# Substitutions in a minibinder against a PqqD family protein

The target is a bacterial PqqD family protein.

Target sequence: MSSPSTPAGRPSAPGKRYVARSKQVAARRLGDEVMIMVGSEATVYTLNEVAAAIWEEADGVTPLDEIVQQRICREFDVAPAAALEDALALVEELAGHGVLIVSDTPIAQNNPPAAPEKEPG

Starting binder sequence: DEEKKLIIKLLKKFLKKLDKIIETSDSEIAKNFAKKIKKKIEEVAEDVGESAITFTEVQMKIADILADYHYEMKNLAFFFSYKFKYKKKK

Here is the predicted structure of the unmutated complex.
Amino acid sequence: MSSPSTPAGRPSAPGKRYVARSKQVAARRLGDEVMIMVGSEATVYTLNEVAAAIWEEADGVTPLDEIVQQRICREFDVAPAAALEDALALVEELAGHGVLIVSDTPIAQNNPPAAPEKEPG
Amino acid sequence: DEEKKLIIKLLKKFLKKLDKIIETSDSEIAKNFAKKIKKKIEEVAEDVGESAITFTEVQMKIADILADYHYEMKNLAFFFSYKFKYKKKK
């Protein structure tokens, strides 16, 4: 038996994760990809088109499963459960690097724009 | 002046990582791009000494430099790529 212990409203339904972009990074959109630099760590992360969609929709108030459904499963040939599993792994790892903020409840903050477009030089 | 100390620390971290690539990479292409990026970051470091620049501005300048070499940077050791390989529905 695997009932969630938290009532509706927000929290804690399995698969209900909220994701916001960290304000401590510099990001640049490069065609279909996003490059994210974490200056304090001198580390760079590149997200391909599919992973970048999660970054771009990370507003803190849209559940991750909804992002996956609307931006990944509508455009790409992947089962929703598989895509959500991949997305959960991604956002947890990026949160560990300070790229994203992940919560079981909505993240009420003024989220900055995802990334300015960078022209190839 | 704590902000300048943070900027210098960021710059030194990037330069150290680039030096490691130059010293240890098996790829001559990767070494050549690391050298080019290093030179541009050193120019930013000179600007830091000559101007009132913020951590945010330095971070944005470095991001722009790295973005200019985005395709080539994907294979450098301190760059991590996250990819989902799904086919588009068309």

Every structure and every effect on binding described here is computed, not measured.

## Candidate 1: Gln59Asn + Phe78Arg

Judge Gln59Asn + Phe78Arg against the starting binder, the incumbent: does predicted binding drop?

Result: Yes, it drops sharply. In the incumbent, Gln59 on helix 3 rests against target Met37 and hydrogen-bonds to the target's Gly39 backbone, while loop residue Phe78 pairs backbones with target Val44. The candidate cannot be placed reliably on the target, and neither substitution can be blamed alone.

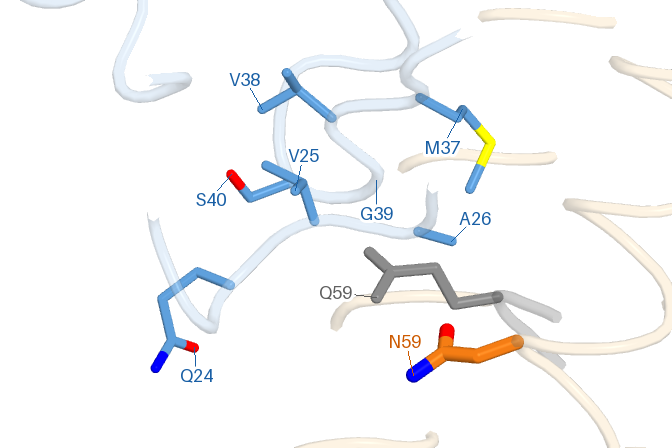
Gln59Asn laid onto the incumbent's pose, with the old side chain gray, the new one orange and target residues, including Met37 and Gly39, blue. These views use one predicted model apiece and draw its polar contacts as dashes; the text follows the consensus of the predictions, so the two can differ.

## Candidate 2: Leu66Phe

Is Leu66Phe predicted to make this binder stickier?

Result: No, less sticky. Leu66 on binder helix 3 lies against target Met35. Phenylalanine keeps that contact and also reaches target Val44, so the contacts do not explain the loss.

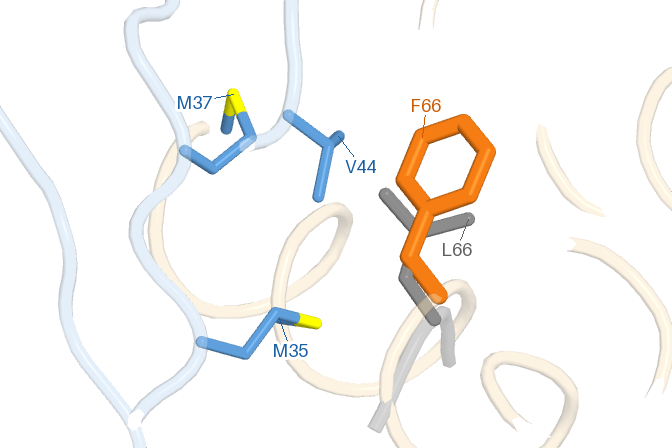
Leu66Phe beside target Met35, Met37 and Val44.

## Candidate 3: Ile62Leu

Is the Ile62Leu candidate expected to keep, gain or lose binding?

Result: Likely to lose binding. Either side chain at this helix 3 position touches target Met37. Their different branching may alter the fit, but the contacts show no clear cause.

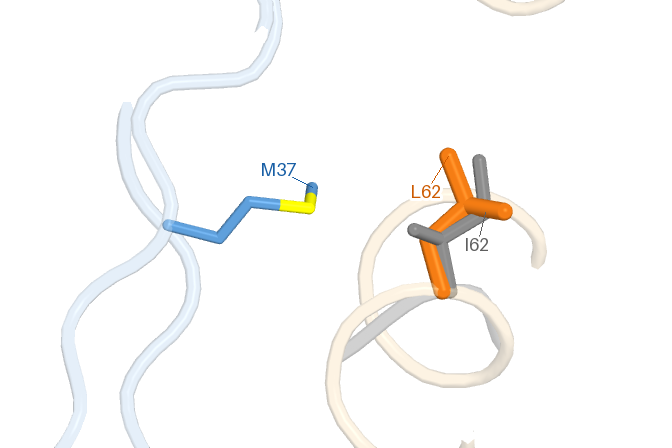
Ile62Leu beside target Met37.

## Candidate 4: Asp68Gln + Tyr82Phe

Should Asp68Gln + Tyr82Phe be avoided?

Result: Yes, predicted binding drops. On binder helix 3, neutral Gln68 gives up the aspartate's salt bridge to target Lys118. On the binder's strand, Phe82 keeps the tyrosine's packing and backbone pairing but lacks the hydroxyl that bonds to target Glu93. Binder Phe84 also loses touch with target Ala51. Any of these losses could contribute.

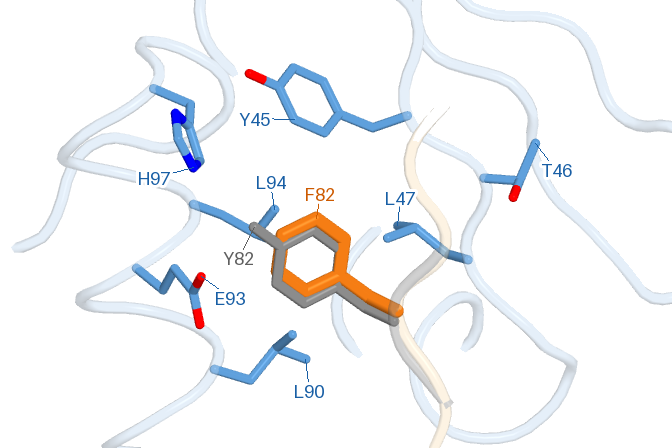
Tyr82Phe among target Tyr45, Leu47, Leu90, Glu93 and Leu94.

## Candidate 5: Ile62Met + Lys83Tyr

Does Ile62Met + Lys83Tyr show enhanced predicted affinity over the incumbent?

Result: No, diminished. Binder position 62 still meets target Met37, and loop position 83 still meets target Asn48. Binder Lys89 even adds a contact with target Arg74, leaving the decline unexplained.

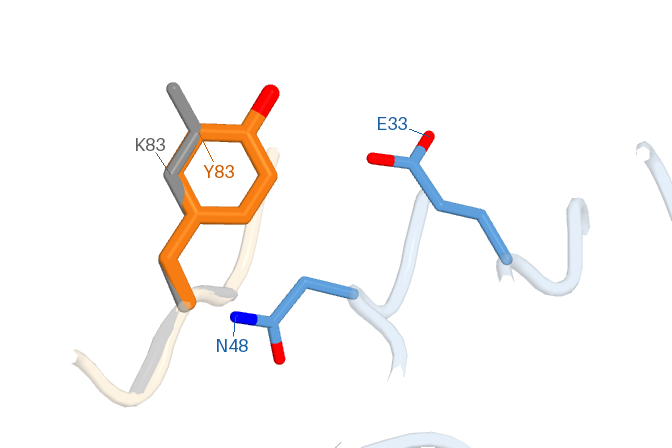
Lys83Tyr with target Glu33 and Asn48.

## Candidate 6: Gln59Asp + Ala63Val

Is Gln59Asp + Ala63Val modelled to hold the target more firmly than the incumbent does?

Result: No, far less firmly. On the incumbent's helix 3, Gln59 bonds to target Gly39 and Ala63 sits against target Arg28. No dependable complex emerges for the candidate. Aspartate may be too short or valine too bulky, but their effects cannot be separated.

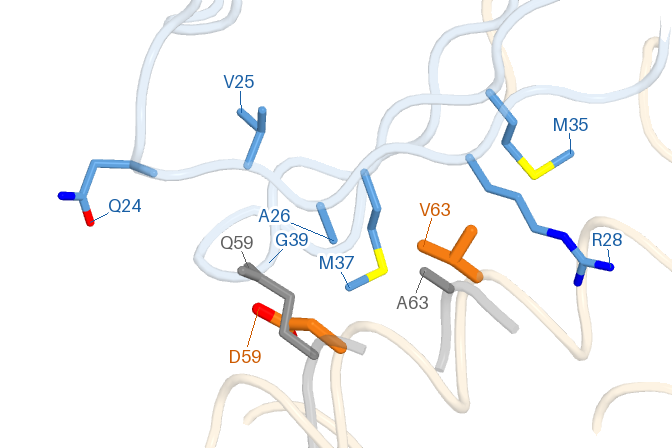
Gln59Asp + Ala63Val near target Arg28, Met37 and Gly39.

## Candidate 7: Gln59Glu

Judge the Gln59Glu candidate: does computed binding drop?

Result: Yes, it drops. Glutamate preserves the glutamine's contacts with target Met37 and Gly39, hydrogen bond included, and adds target Ala26. With no contact lost, one possible cause is the cost of partly burying a charge without a positive partner.

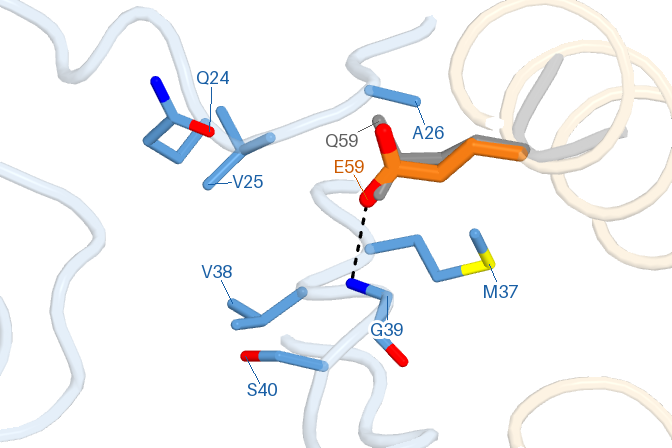
Gln59Glu near target Ala26, Met37 and Gly39.

## Candidate 8: Ile62Tyr + Ala63Glu

Is Ile62Tyr + Ala63Glu expected to make the binder stickier?

Result: No, much less sticky. These neighbours on binder helix 3 originally touch target Met37 and Arg28, respectively. Glutamate could in principle pair with that arginine, yet the candidate finds no trustworthy placement. The larger side chains may crowd the interface.

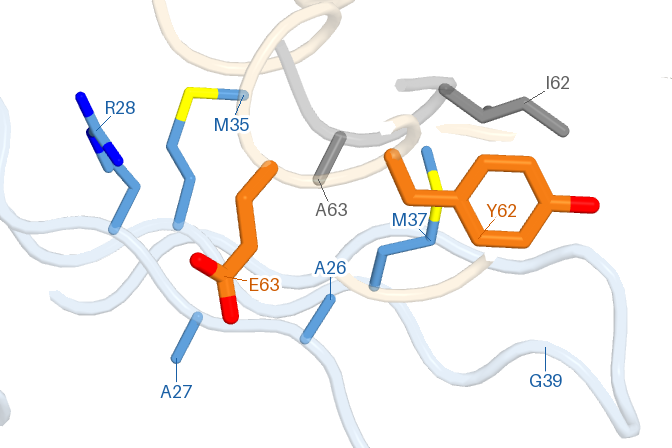
Ile62Tyr + Ala63Glu near target Arg28, Met35 and Met37.

## Candidate 9: Ala63Tyr

Would Ala63Tyr be expected to keep, gain or lose binding?

Result: Likely to lose a great deal. Binder Ala63 nestles against target Arg28 with only a methyl group, and with tyrosine the bound arrangement becomes uncertain. There is probably little spare room, which also fits the candidates carrying valine or glutamate here.

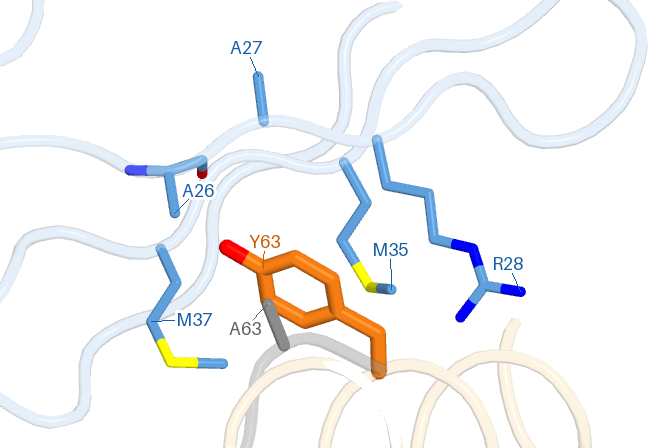
Ala63Tyr with target Ala26, Arg28, Met35 and Met37.

## Candidate 10: Lys13Arg + Tyr82Leu

Is Lys13Arg + Tyr82Leu a pair to avoid?

Result: Yes, modelled binding drops. On binder helix 1, Arg13 keeps the bond to the target's Ser40 backbone but loses target Ala42. Binder Leu82 still touches target Leu47, Leu90 and Leu94, but loses target Tyr45 and Glu93 and the backbone bonds to target Thr46 and Asn48. Elsewhere, binder Met60 gains packing against target Arg28, and binder Phe84 leaves target Ala51. The tyrosine may help seat the strand, though it is not changed alone.

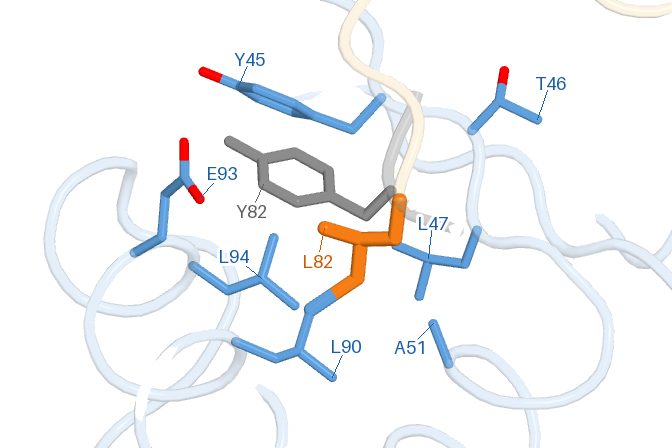
Tyr82Leu among target Tyr45, Leu47, Leu90, Glu93 and Leu94.

## Candidate 11: Met60Asp

Does Met60Asp enhance computed affinity over the incumbent?

Result: No, it is greatly diminished. Met60 on binder helix 3 hydrogen-bonds through its backbone to target Arg28. An acid looks like a natural partner for arginine, but the candidate yields no reliable complex, so negative charge alone is apparently not enough.

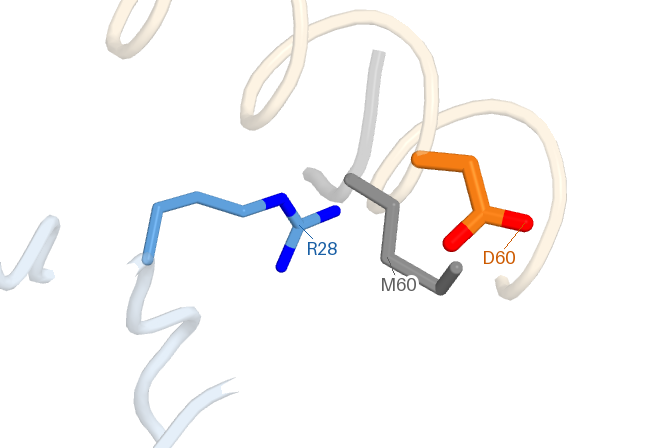
Met60Asp laid onto the incumbent's pose beside target Arg28.

## Candidate 12: Gln59Trp

Is Gln59Trp predicted to leave the target more firmly bound?

Result: No, far less firmly. Binder Gln59 fits a slender, polar side chain against target Met37 and Gly39. With tryptophan the binder's position is unresolved, plausibly because the broad ring cannot reproduce that fit.

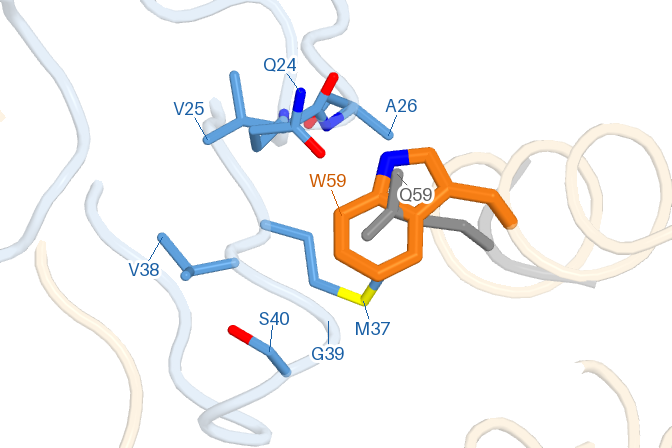
Gln59Trp laid onto the incumbent's pose near target Ala26, Met37 and Gly39.

## Candidate 13: Ala67Pro

Judge the Ala67Pro candidate: does predicted binding drop?

Result: Yes, steeply. Ala67 on binder helix 3 contacts target Leu30, Met35 and Lys118, whereas the candidate has no convincing bound arrangement. Proline lacks the backbone NH that a helix relies on and probably distorts this one.

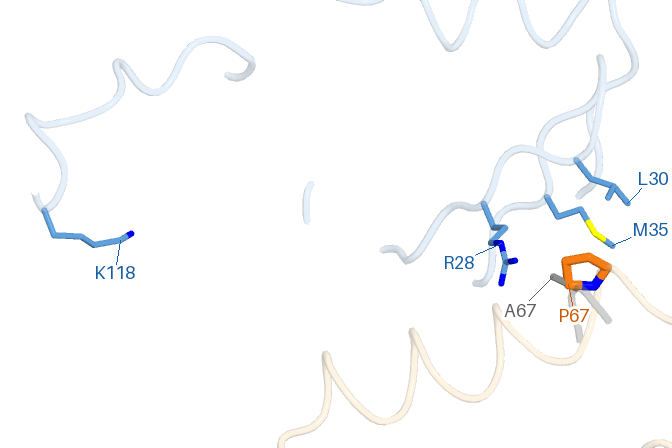
Ala67Pro with target Arg28, Leu30, Met35 and Lys118.

## Candidate 14: Phe55Tyr + His70Tyr

Is Phe55Tyr + His70Tyr predicted to make the binder stickier?

Result: Yes, stickier. Both positions lie on binder helix 3. Tyr70 keeps the histidine's contacts with target Leu30 and Thr46, adds target Met35 and hydrogen-bonds to target Glu33. A ring tipped with a hydroxyl seems to suit this greasy patch with an acidic edge. Binder position 55 only grazes target Gly39 and Ser40 before and after, but the pair does not isolate either effect. Both substitutions carry forward in the new incumbent.

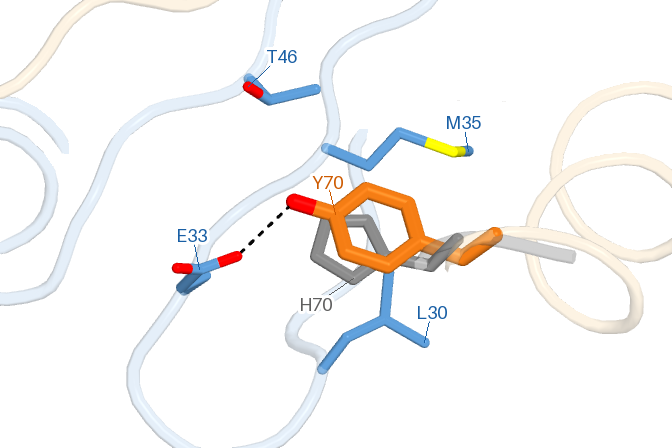
His70Tyr among target Leu30, Glu33, Met35 and Thr46.

## Candidate 15: Met60Glu

Is the Met60Glu candidate expected to keep, gain or lose binding?

Result: Likely to gain binding. Binder Glu60 retains the backbone hydrogen bond to target Arg28 and adds a salt bridge to it. Glutamate reaches farther than aspartate and sits more comfortably in a helix, which may explain their opposite outcomes. Met60Glu joins the incumbent.

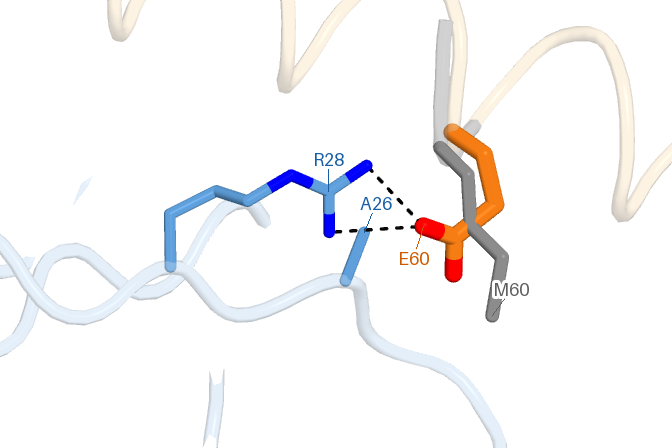
Met60Glu beside target Ala26 and Arg28.

## Candidate 16: Thr56Met + Ile62Leu

Should Thr56Met + Ile62Leu be avoided?

Result: Not necessarily; it is predicted to be about neutral. On binder helix 3, Thr56 has no lasting target contact, whereas methionine reaches target Gln24. Binder Leu62 stays against target Met37, which binder Leu66 now touches too. These additions may offset the cost seen earlier for Ile62Leu, though the background also differs. The incumbent stays.

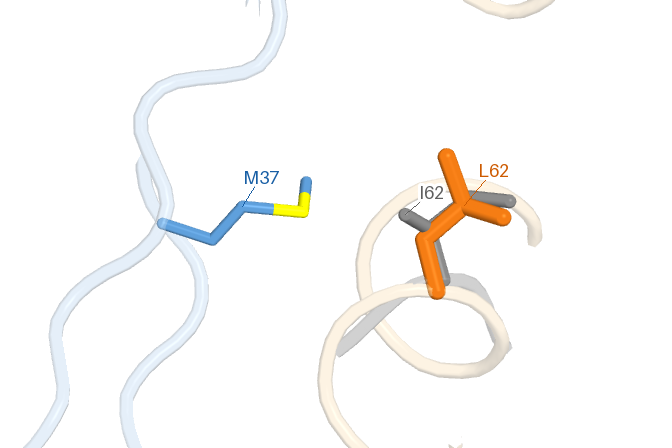
Ile62Leu next to target Met37.

## Candidate 17: Tyr70Ser

Does Tyr70Ser show enhanced modelled affinity over the incumbent?

Result: No, greatly diminished. Serine only brushes target Leu30 and gives up the tyrosine's contacts with target Met35, Thr46 and Glu33. Binder Ala67 also loses target Leu30, while binder Gln59 picks up target Val25. Serine has a hydroxyl but apparently lacks the reach and surface of a ring. The substitution is not kept.

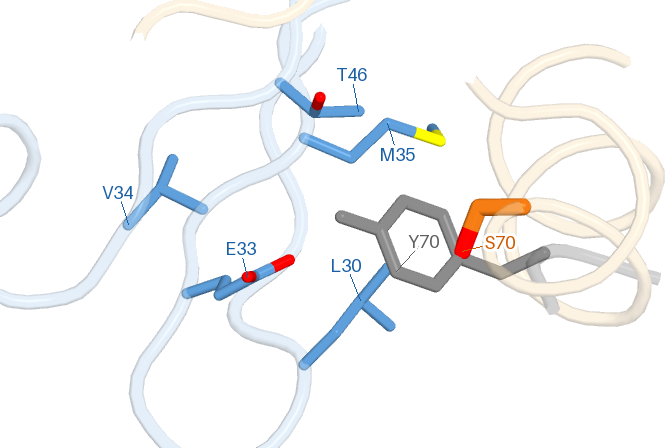
Tyr70Ser among target Leu30, Glu33, Met35 and Thr46.

## Phe55Tyr + Met60Glu + His70Tyr

The best design is candidate 15, which carries these three substitutions. Its predicted binding is far better than the starting binder's, and its interface is modelled with confidence. In this complex, binder Tyr55 also hydrogen-bonds to the target's Ser40 backbone.

Final binder sequence: DEEKKLIIKLLKKFLKKLDKIIETSDSEIAKNFAKKIKKKIEEVAEDVGESAITYTEVQEKIADILADYYYEMKNLAFFFSYKFKYKKKK

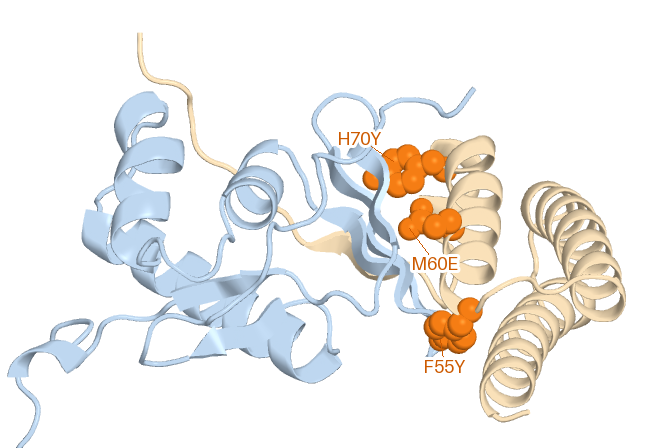
The whole final complex, with the target pale blue, the binder pale orange and the side chains of Phe55Tyr + Met60Glu + His70Tyr as orange spheres.

## What this target wants from a binder

The predictions favor a closely fitted helix 3. On the binder, that means neutral Gln59 at target Gly39, small Ala63 and Ala67 against target Arg28 and Leu30, and aliphatic Ile62 and Leu66 on target Met37 and Met35. Binder Glu60 joins Asp64 in pairing with target Arg28, while binder Tyr70 covers hydrophobic surface and bonds to target Glu33.

They also favor keeping the binder strand paired along target Val44 to Asn48, with binder Tyr82 offering a ring to the target's leucines and a hydroxyl to its Glu93. Binder Phe14, Phe80, Phe84 and Tyr86 add aromatic packing, though no candidate tests them.

The predictions argue against bulk at binder position 63, proline at 67, aspartate at 60, serine at 70, phenylalanine at 66 and every tested replacement of Gln59. An added contact or a complementary charge appears to help only when the side chain's length and shape also suit the site.